# Residue replacements in a minibinder against follicle cell protein 3C-1

The binder covers a surface formed by one helical face and neighbouring loops of follicle cell protein 3C-1 from *Habropoda laboriosa*. It is a 66-residue minibinder that presents two helices to this site. All structures and binding outcomes here are computed, not measured.

Target sequence: MYPALLLLVLYFSSAFADNETKPKTLNNTLIISTTESPIGCVCGIFLSRQFKKDSKEPPIGNPAVVYDQPQTFFCTPIGNKLCTNKCLETIVKYLPNSPKIICSSIEHDCYKERAYLFIKNCKSGWINTNLSAGREYCCKDGTSYKCPIY

Starting binder sequence: DIKFKSKEEFLEHIQDIIDIMKQYRKNNGGDDDDDEELSADQIADDLFFLSLIQKYTQQYLQQQQQ

Predicted complex (target, then binder):
């Protein structure tokens, strides 16, 4: 009795394989950009050398990590704070594995760099939240290594 | 669902959250000496980070029971 129900539940779960994470084609991106859904809250991780502290200039190059939040927030300072908090919930989850994620994603070596959270909310450019974990990142040939203490 | 490989990895994770919380306070503190102006907004911000710490602490403790 219960064994049959358990088998059905397990079978149903495994039959929902997933997925190609990757959106597909980029051939017809032009059509997509004309009808795009609203860009709500985007989280971006930039390394310390990609931007100047206390500067209004956008960061240089691509973010090491990007995550699009499914939620949208008001286009206000309060909405920016809520977007920031939602991004923190997401980013903090990945911090233990962040050395591997960051080093595999950037296209260069790095030495004792910190990772900073930037957000986009609504139509904004990148906004520097000035938030960073206490970790330093060292990367060589796409592989993370423990930063020297000195 | 994070699985911590050691107590040290768990404590490092908690320290990361605390470091972010300290910077968050600086960004929102504006004016300096904060002992005298505990606002409702500052309390809400602290509760947000404490909820994150509690979440991962509970995950670690549950992991230890398995």
């Amino acid at each position: 009795m219960y064994p049959a129900l358990l088998l059905l539940v397990l079978y149903f779960s495994s039959a929902f394989a997933d997925n190609e994470t990757k959106p597909k084609t980029l051939n017809n991106t032009l059509i997509i950009s004309t009808t795009e859904s609203p860009i709500g809250c985007v989280c971006g991780i930039f390394l310390s050398r990609q931007f100047k502290k206390d500067s209004k200039e956008p960061p240089i190059g691509n973010p090491a990590v990007v995550y699009d939040q499914p939620q949208t927030f008001f286009c206000t300072p309060i909405g920016n704070k809520l977007c920031t908090n939602k991004c923190l919930e997401t980013i903090v989850k990945y911090l233990p594995n962040s050395p591997k994620i960051i080093c595999s994603s950037i296209e260069h070596d790095c030495y004792k760099e910190r990772a900073y959270l930037f957000i986009k909310n609504c139509k904004s450019g990148w906004i520097n939240t000035n938030l960073s974990a206490g970790r330093e990142y060292c990367c060589k040939d796409g592989t993370s290594y423990k930063c020297p203490i000195y | 669902d994070i699985k911590f490989k050691s107590k040290e990895e768990f404590l490092e994770h908690i320290q990361d959250i605390i470091d972010i919380m300290k910077q968050y306070r600086k960004n929102n503190g504006g004016d300096d000496d904060d002992d005298e102006e505990l606002s409702a907004d500052q309390i809400a911000d602290d509760l947000f980070f404490l909820s994150l710490i509690q979440k991962y602490t509970q995950q670690y403790l549950q992991q230890q029971q398995q």

The target's helical face runs from K81 to L95 and continues into P96, while a nearby loop spans T129 to R135. Replaced residues always belong to the binder. Each round is compared with the parent sequence, the best design up to that point.

## Round 1: F48T

F48, on the second helix, packs against target N85, L88 and E89. Predicted affinity falls with threonine in its place. T48 makes no steady contact, probably because it is too short to reach the surface the ring covered.

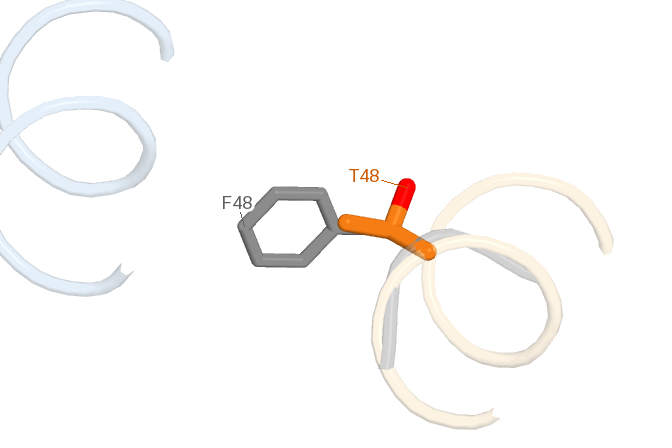
F48T with the old binder overlaid on the new pose, the old side chain gray and the new orange; target residues, blue in close-ups, are too distant to appear. Throughout, dashed lines are the polar contacts of just the one model drawn; the description keeps to bonds found in a majority of the models.

## Round 2: N27L/N28D

On the first helix, N27 hydrogen-bonds to target N130 and the T129 backbone, while N28 has no steady contact. Computed binding goes down. L27 packs on target L131 and D28 forms a salt bridge with K81, but binder D19 loses its hold on G134. The new contacts apparently do not make up for the lost hydrogen bonds.

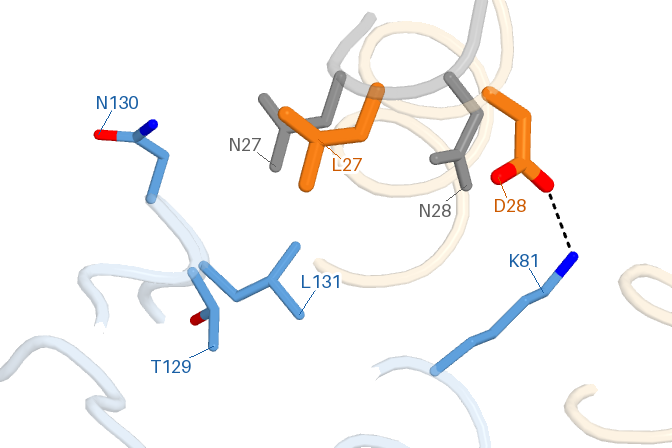
N27L/N28D with target K81, T129, N130 and L131.

## Round 3: Q23W/F48Y

Q23 only grazes target N130, L131 and S132, whereas F48 rests on the target helix. The pair is predicted to be strongly deleterious. No reliable pose emerges, so the bulky tryptophan and the added hydroxyl cannot be judged separately.

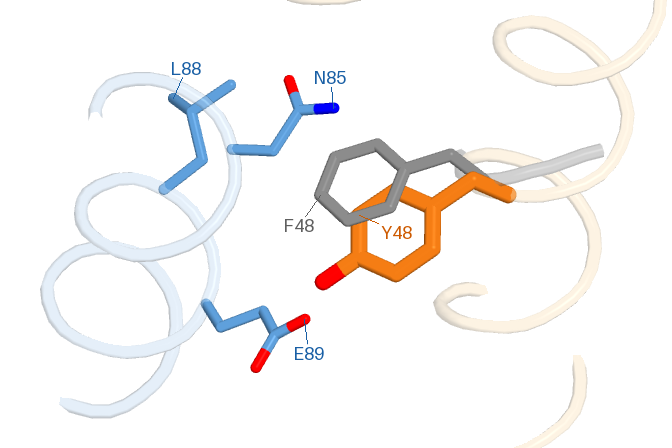
F48Y overlaid on the earlier pose, with target N85, L88 and E89.

## Round 4: D45Y

D45, on the second helix, forms a salt bridge with target K81. The predicted effect is negative. Y45 packs on N85, and binder Y24 loses its contacts with K81, N85 and L88. Binder D41 now pairs with K81, which suggests that a salt bridge from another position is not enough to compensate.

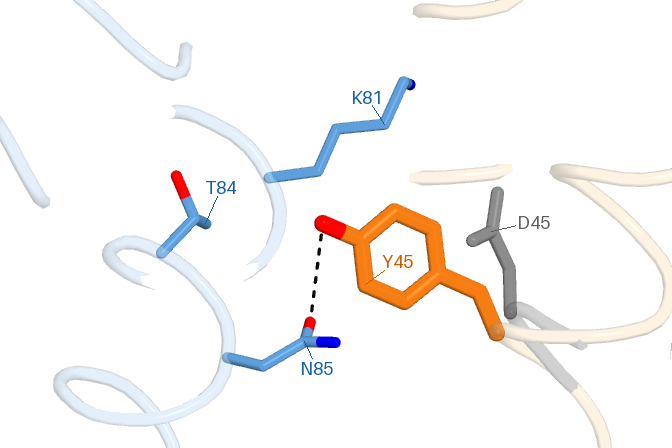
D45Y with the old binder overlaid on the new pose, showing target K81, T84 and N85.

## Round 5: D1Q

D1, at the N-terminus, has no steady target contact. Predicted affinity rises, and the variant becomes the parent sequence. Q1 makes no steady contact either, so the contacts do not explain the gain.

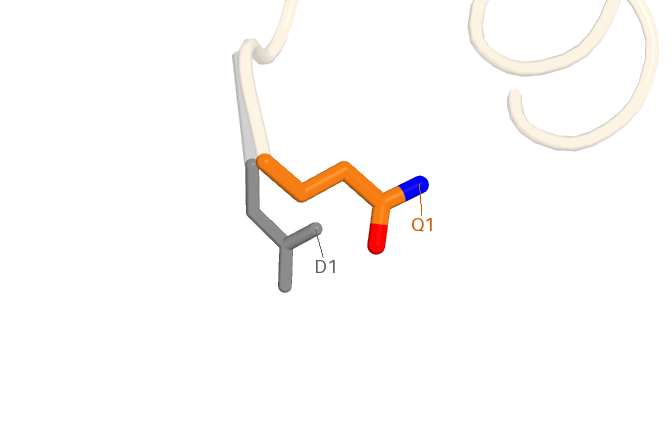
D1Q, with no target residue near enough to draw.

## Round 6: F4Y/D16M/D46K/S51G

D16, on the first helix, packs against target L95, A133 and R135 and forms a salt bridge with R135. F4 brushes P96, while D46 and S51 have no steady contacts. The variant is expected to be a stronger binder, and all four replacements are carried forward.

M16 keeps the packing without the salt bridge, and binder H13 gains a hydrogen bond to the target V92 backbone. The other three positions remain marginal or out of contact. Methionine plausibly suits the nonpolar L95 and A133 better than a carboxylate does, although its contribution is not isolated.

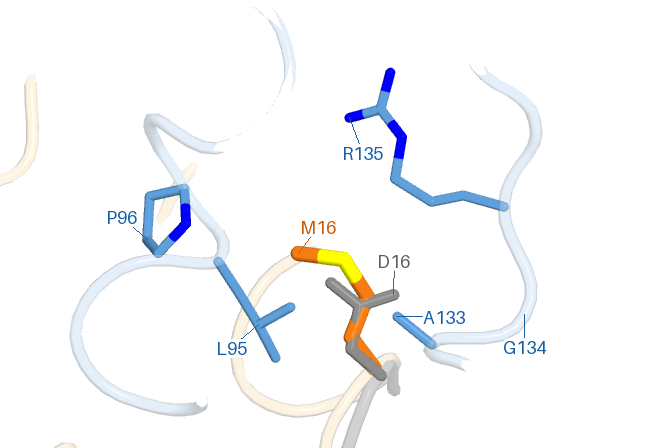
D16M with target L95, P96, A133, G134 and R135.

## Round 7: I2E/Q23D/Y24L/N27Y

I2 packs on target K93, and Q23 now hydrogen-bonds to the S132 backbone. Y24 packs on K81, L88 and L131 and hydrogen-bonds to N85, while N27 bonds to T129 and N130. Computed binding goes down sharply, leaving no dependable pose. Removing several hydrogen-bonding groups at once may be responsible.

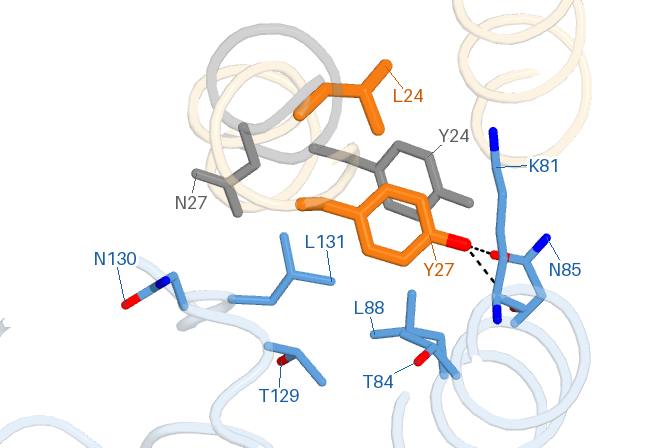
N27Y and Y24L with target K81, N85, L88, T129, N130 and L131.

## Round 8: I2V

I2 lies in the N-terminal loop, against target K93. Shortening it is predicted to be neutral, and the parent sequence stands. V2 keeps the contact, so the extra carbon seems dispensable.

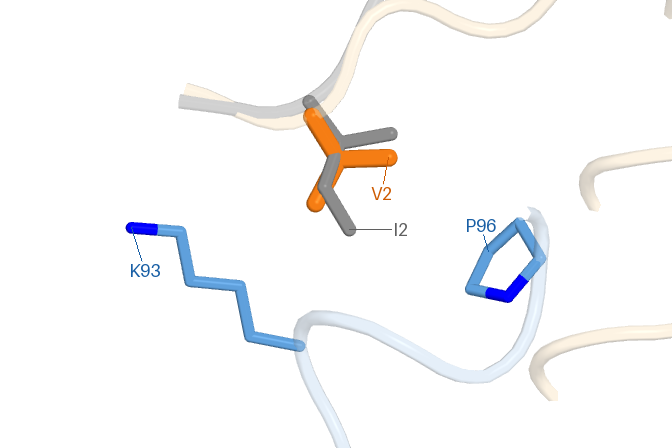
I2V with target K93 and P96.

## Round 9: D45R

This replacement reverses the charge of the residue paired with target K81. Predicted affinity falls. R45 has no steady contact, binder I20 loses A133, and Y24 loses K81. As with D45Y, losing the carboxylate is a likely cause, here perhaps compounded by repulsion from the lysine.

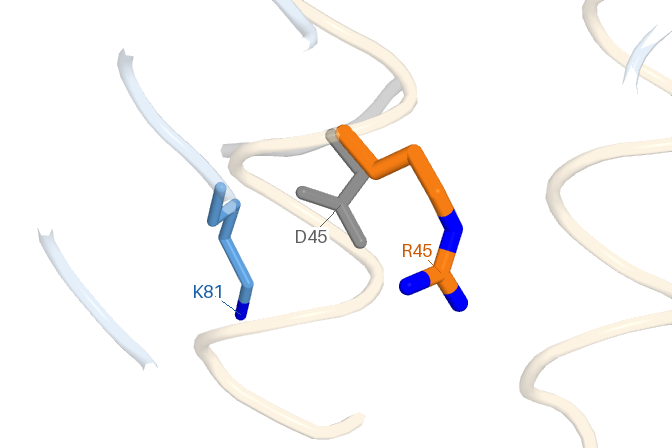
D45R with target K81.

## Round 10: M21Y

M21, on the first helix, has no steady target contact. Computed binding is essentially unchanged, and the replacement is not kept. Y21 also stays off the target, and a lost contact between binder E9 and target P96 appears to matter little.

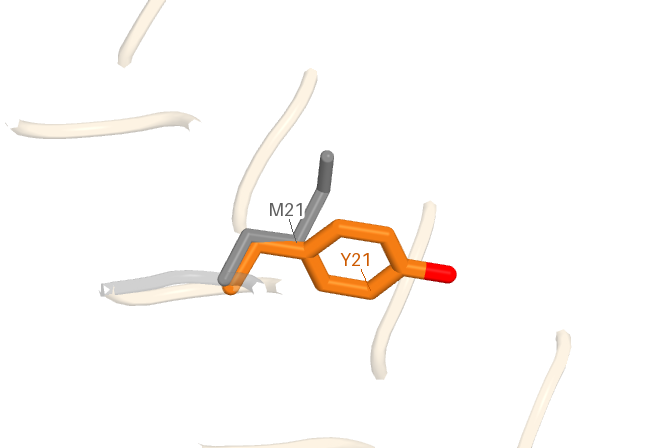
M21Y, with no target residue within drawing range.

## Round 11: H13L/Q23Y/D45E/F48D

H13 packs on target V92, L95 and P96 and hydrogen-bonds to the V92 backbone. Q23 bonds to S132, D45 pairs with K81, and F48 covers N85, L88 and E89. The predicted effect is strongly negative, and the pose is uncertain. An aspartate beside nonpolar L88 and acidic E89 is one plausible cause among the four changes.

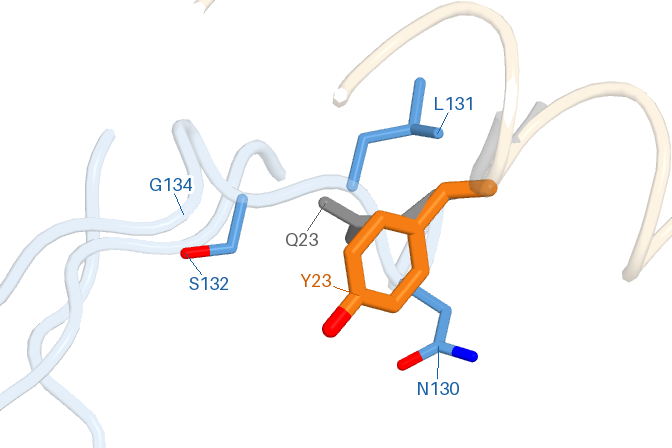
Q23Y overlaid on the earlier pose, with target N130, L131, S132 and G134.

## Round 12: I2V/Y24M/E37N/Q42E

I2 touches target K93, and Y24 spans K81, N85, L88 and L131. E37 and Q42 have no steady contacts. The combination is predicted to be neutral and is not adopted. V2 retains K93, M24 packs only on L131, and binder N27 gains packing on N130. The tyrosine's wider contacts thus appear dispensable in this setting.

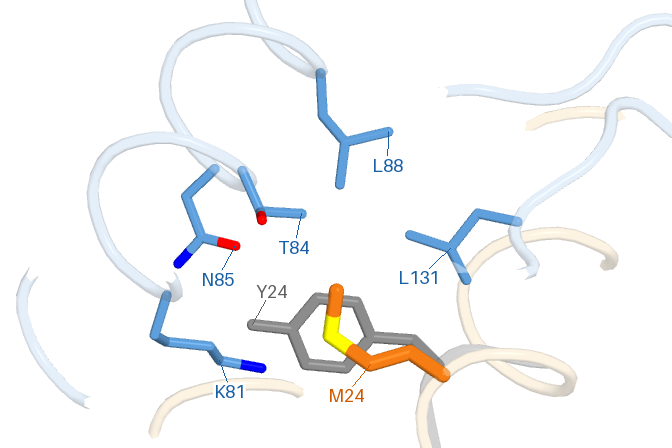
Y24M with target K81, T84, N85, L88 and L131.

## Round 13: H13K/I17E/Y24F/L52K

H13 and I17 both rest on target V92, Y24 reaches from the target helix to L131, and L52 packs on E89. This variant is expected to be a much weaker binder, and it has no trustworthy pose. Placing charges against the nonpolar patch around V92 is probably costly, though no replacement is tested alone.

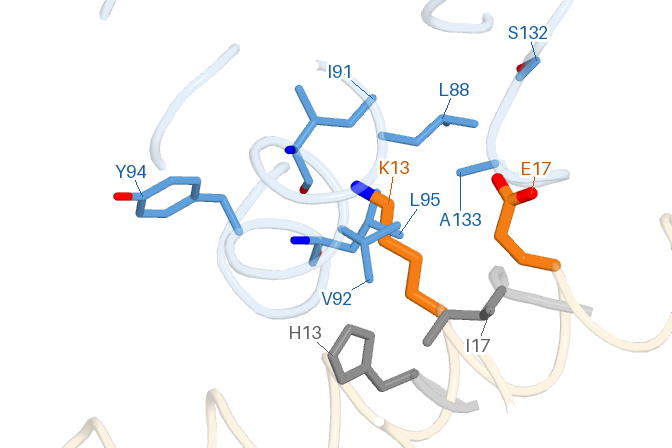
H13K and I17E overlaid on the earlier pose, with target L88, I91, V92, L95 and A133.

## Round 14: Y24M/D32P

Y24 contacts target K81, N85, L88 and L131, while D32, in the loop between the binder's helices, has no steady contact. Computed binding goes up, and both replacements enter the parent sequence.

M24 again packs only on L131, and N27 again gains packing on N130. Binder Q23 trades its S132 hydrogen bond for packing on L131. P32 stays off the target but might stiffen the loop. Since Y24M also appears in a neutral combination, the gain cannot be assigned to methionine alone.

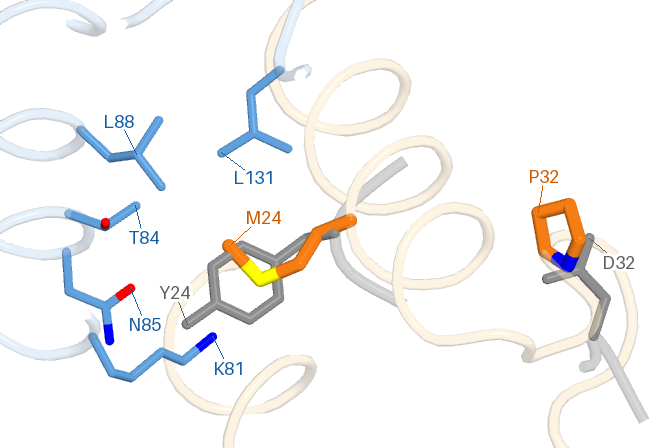
Y24M/D32P, showing target K81, T84, N85, L88 and L131.

## Round 15: I20K/N27Y/D45A/F49Q

I20 packs on target L131 and A133, N27 bonds to T129 and N130, D45 pairs with K81, and F49 packs on L88. Predicted affinity falls steeply, and no credible pose remains. The set removes two nonpolar and two polar anchors, and any of these losses could contribute.

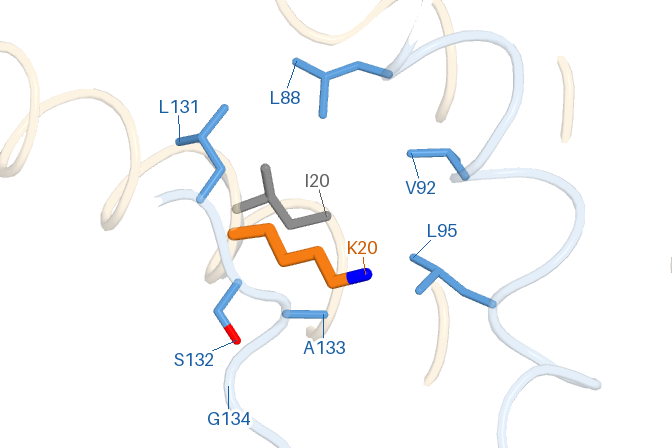
I20K overlaid on the earlier pose, with target L88, V92, L95, L131 and A133.

## Round 16: I20Y/L52W

I20 sits against target L131 and A133, and L52 against E89. Enlarging both is predicted to be deleterious. Y20 extends to L88, I91, L95 and S132 and hydrogen-bonds to the A133 backbone, while W52 adds V92. Binder Q23 bonds to S132 again, and I2 shifts from K93 to P96. However, M16 loses A133 and F48 loses E89, suggesting that the larger rings disturb their neighbours' fit.

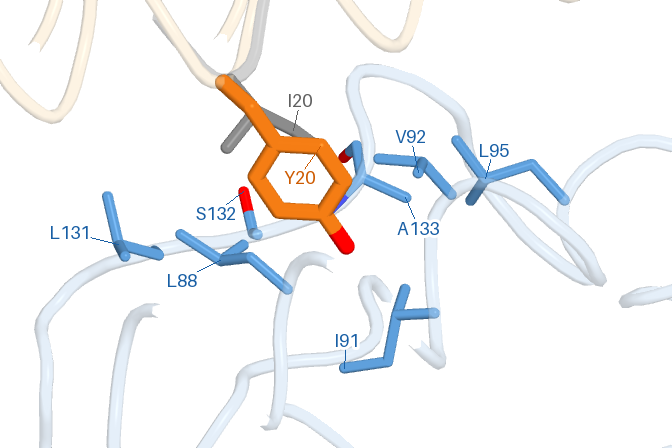
I20Y with target L88, I91, V92, L95, L131, S132 and A133.

## What the predictions favor

The best design comes from round 14 and carries D1Q/F4Y/D16M/Y24M/D32P/D46K/S51G. It is expected to bind much more strongly than the starting design, and its interface is modelled with confidence.

Final binder sequence: QIKYKSKEEFLEHIQMIIDIMKQMRKNNGGDPDDDEELSADQIADKLFFLGLIQKYTQQYLQQQQQ

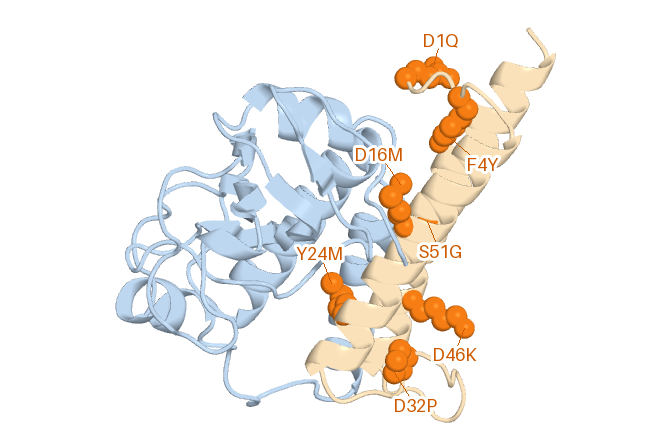
The final complex, with the target pale blue, the binder pale orange and side chains that differ from the start as orange spheres.

The predictions favor a largely nonpolar centre. Binder H13, M16, I17 and I20 cover target V92, L95, P96 and A133, with I20 and M24 meeting L131. On the second helix, F48 and F49 cover L88, L52 lies against E89, and Y56 rests on V92 and K93. A large ring appears to suit position 48, whereas position 2 accepts isoleucine or valine.

At the edges, the favored polar groups are an aspartate at 45 for target K81 and an asparagine at 27 for T129 and N130. A salt bridge from position 16 to R135 and a tyrosine at 24 appear unnecessary.

The predictions argue against shrinking F48 to threonine and against tyrosine or arginine at 45. Combinations that replace N27, put charges in the nonpolar centre or enlarge both 20 and 52 also fare worse. Additional contacts alone do not ensure higher predicted affinity.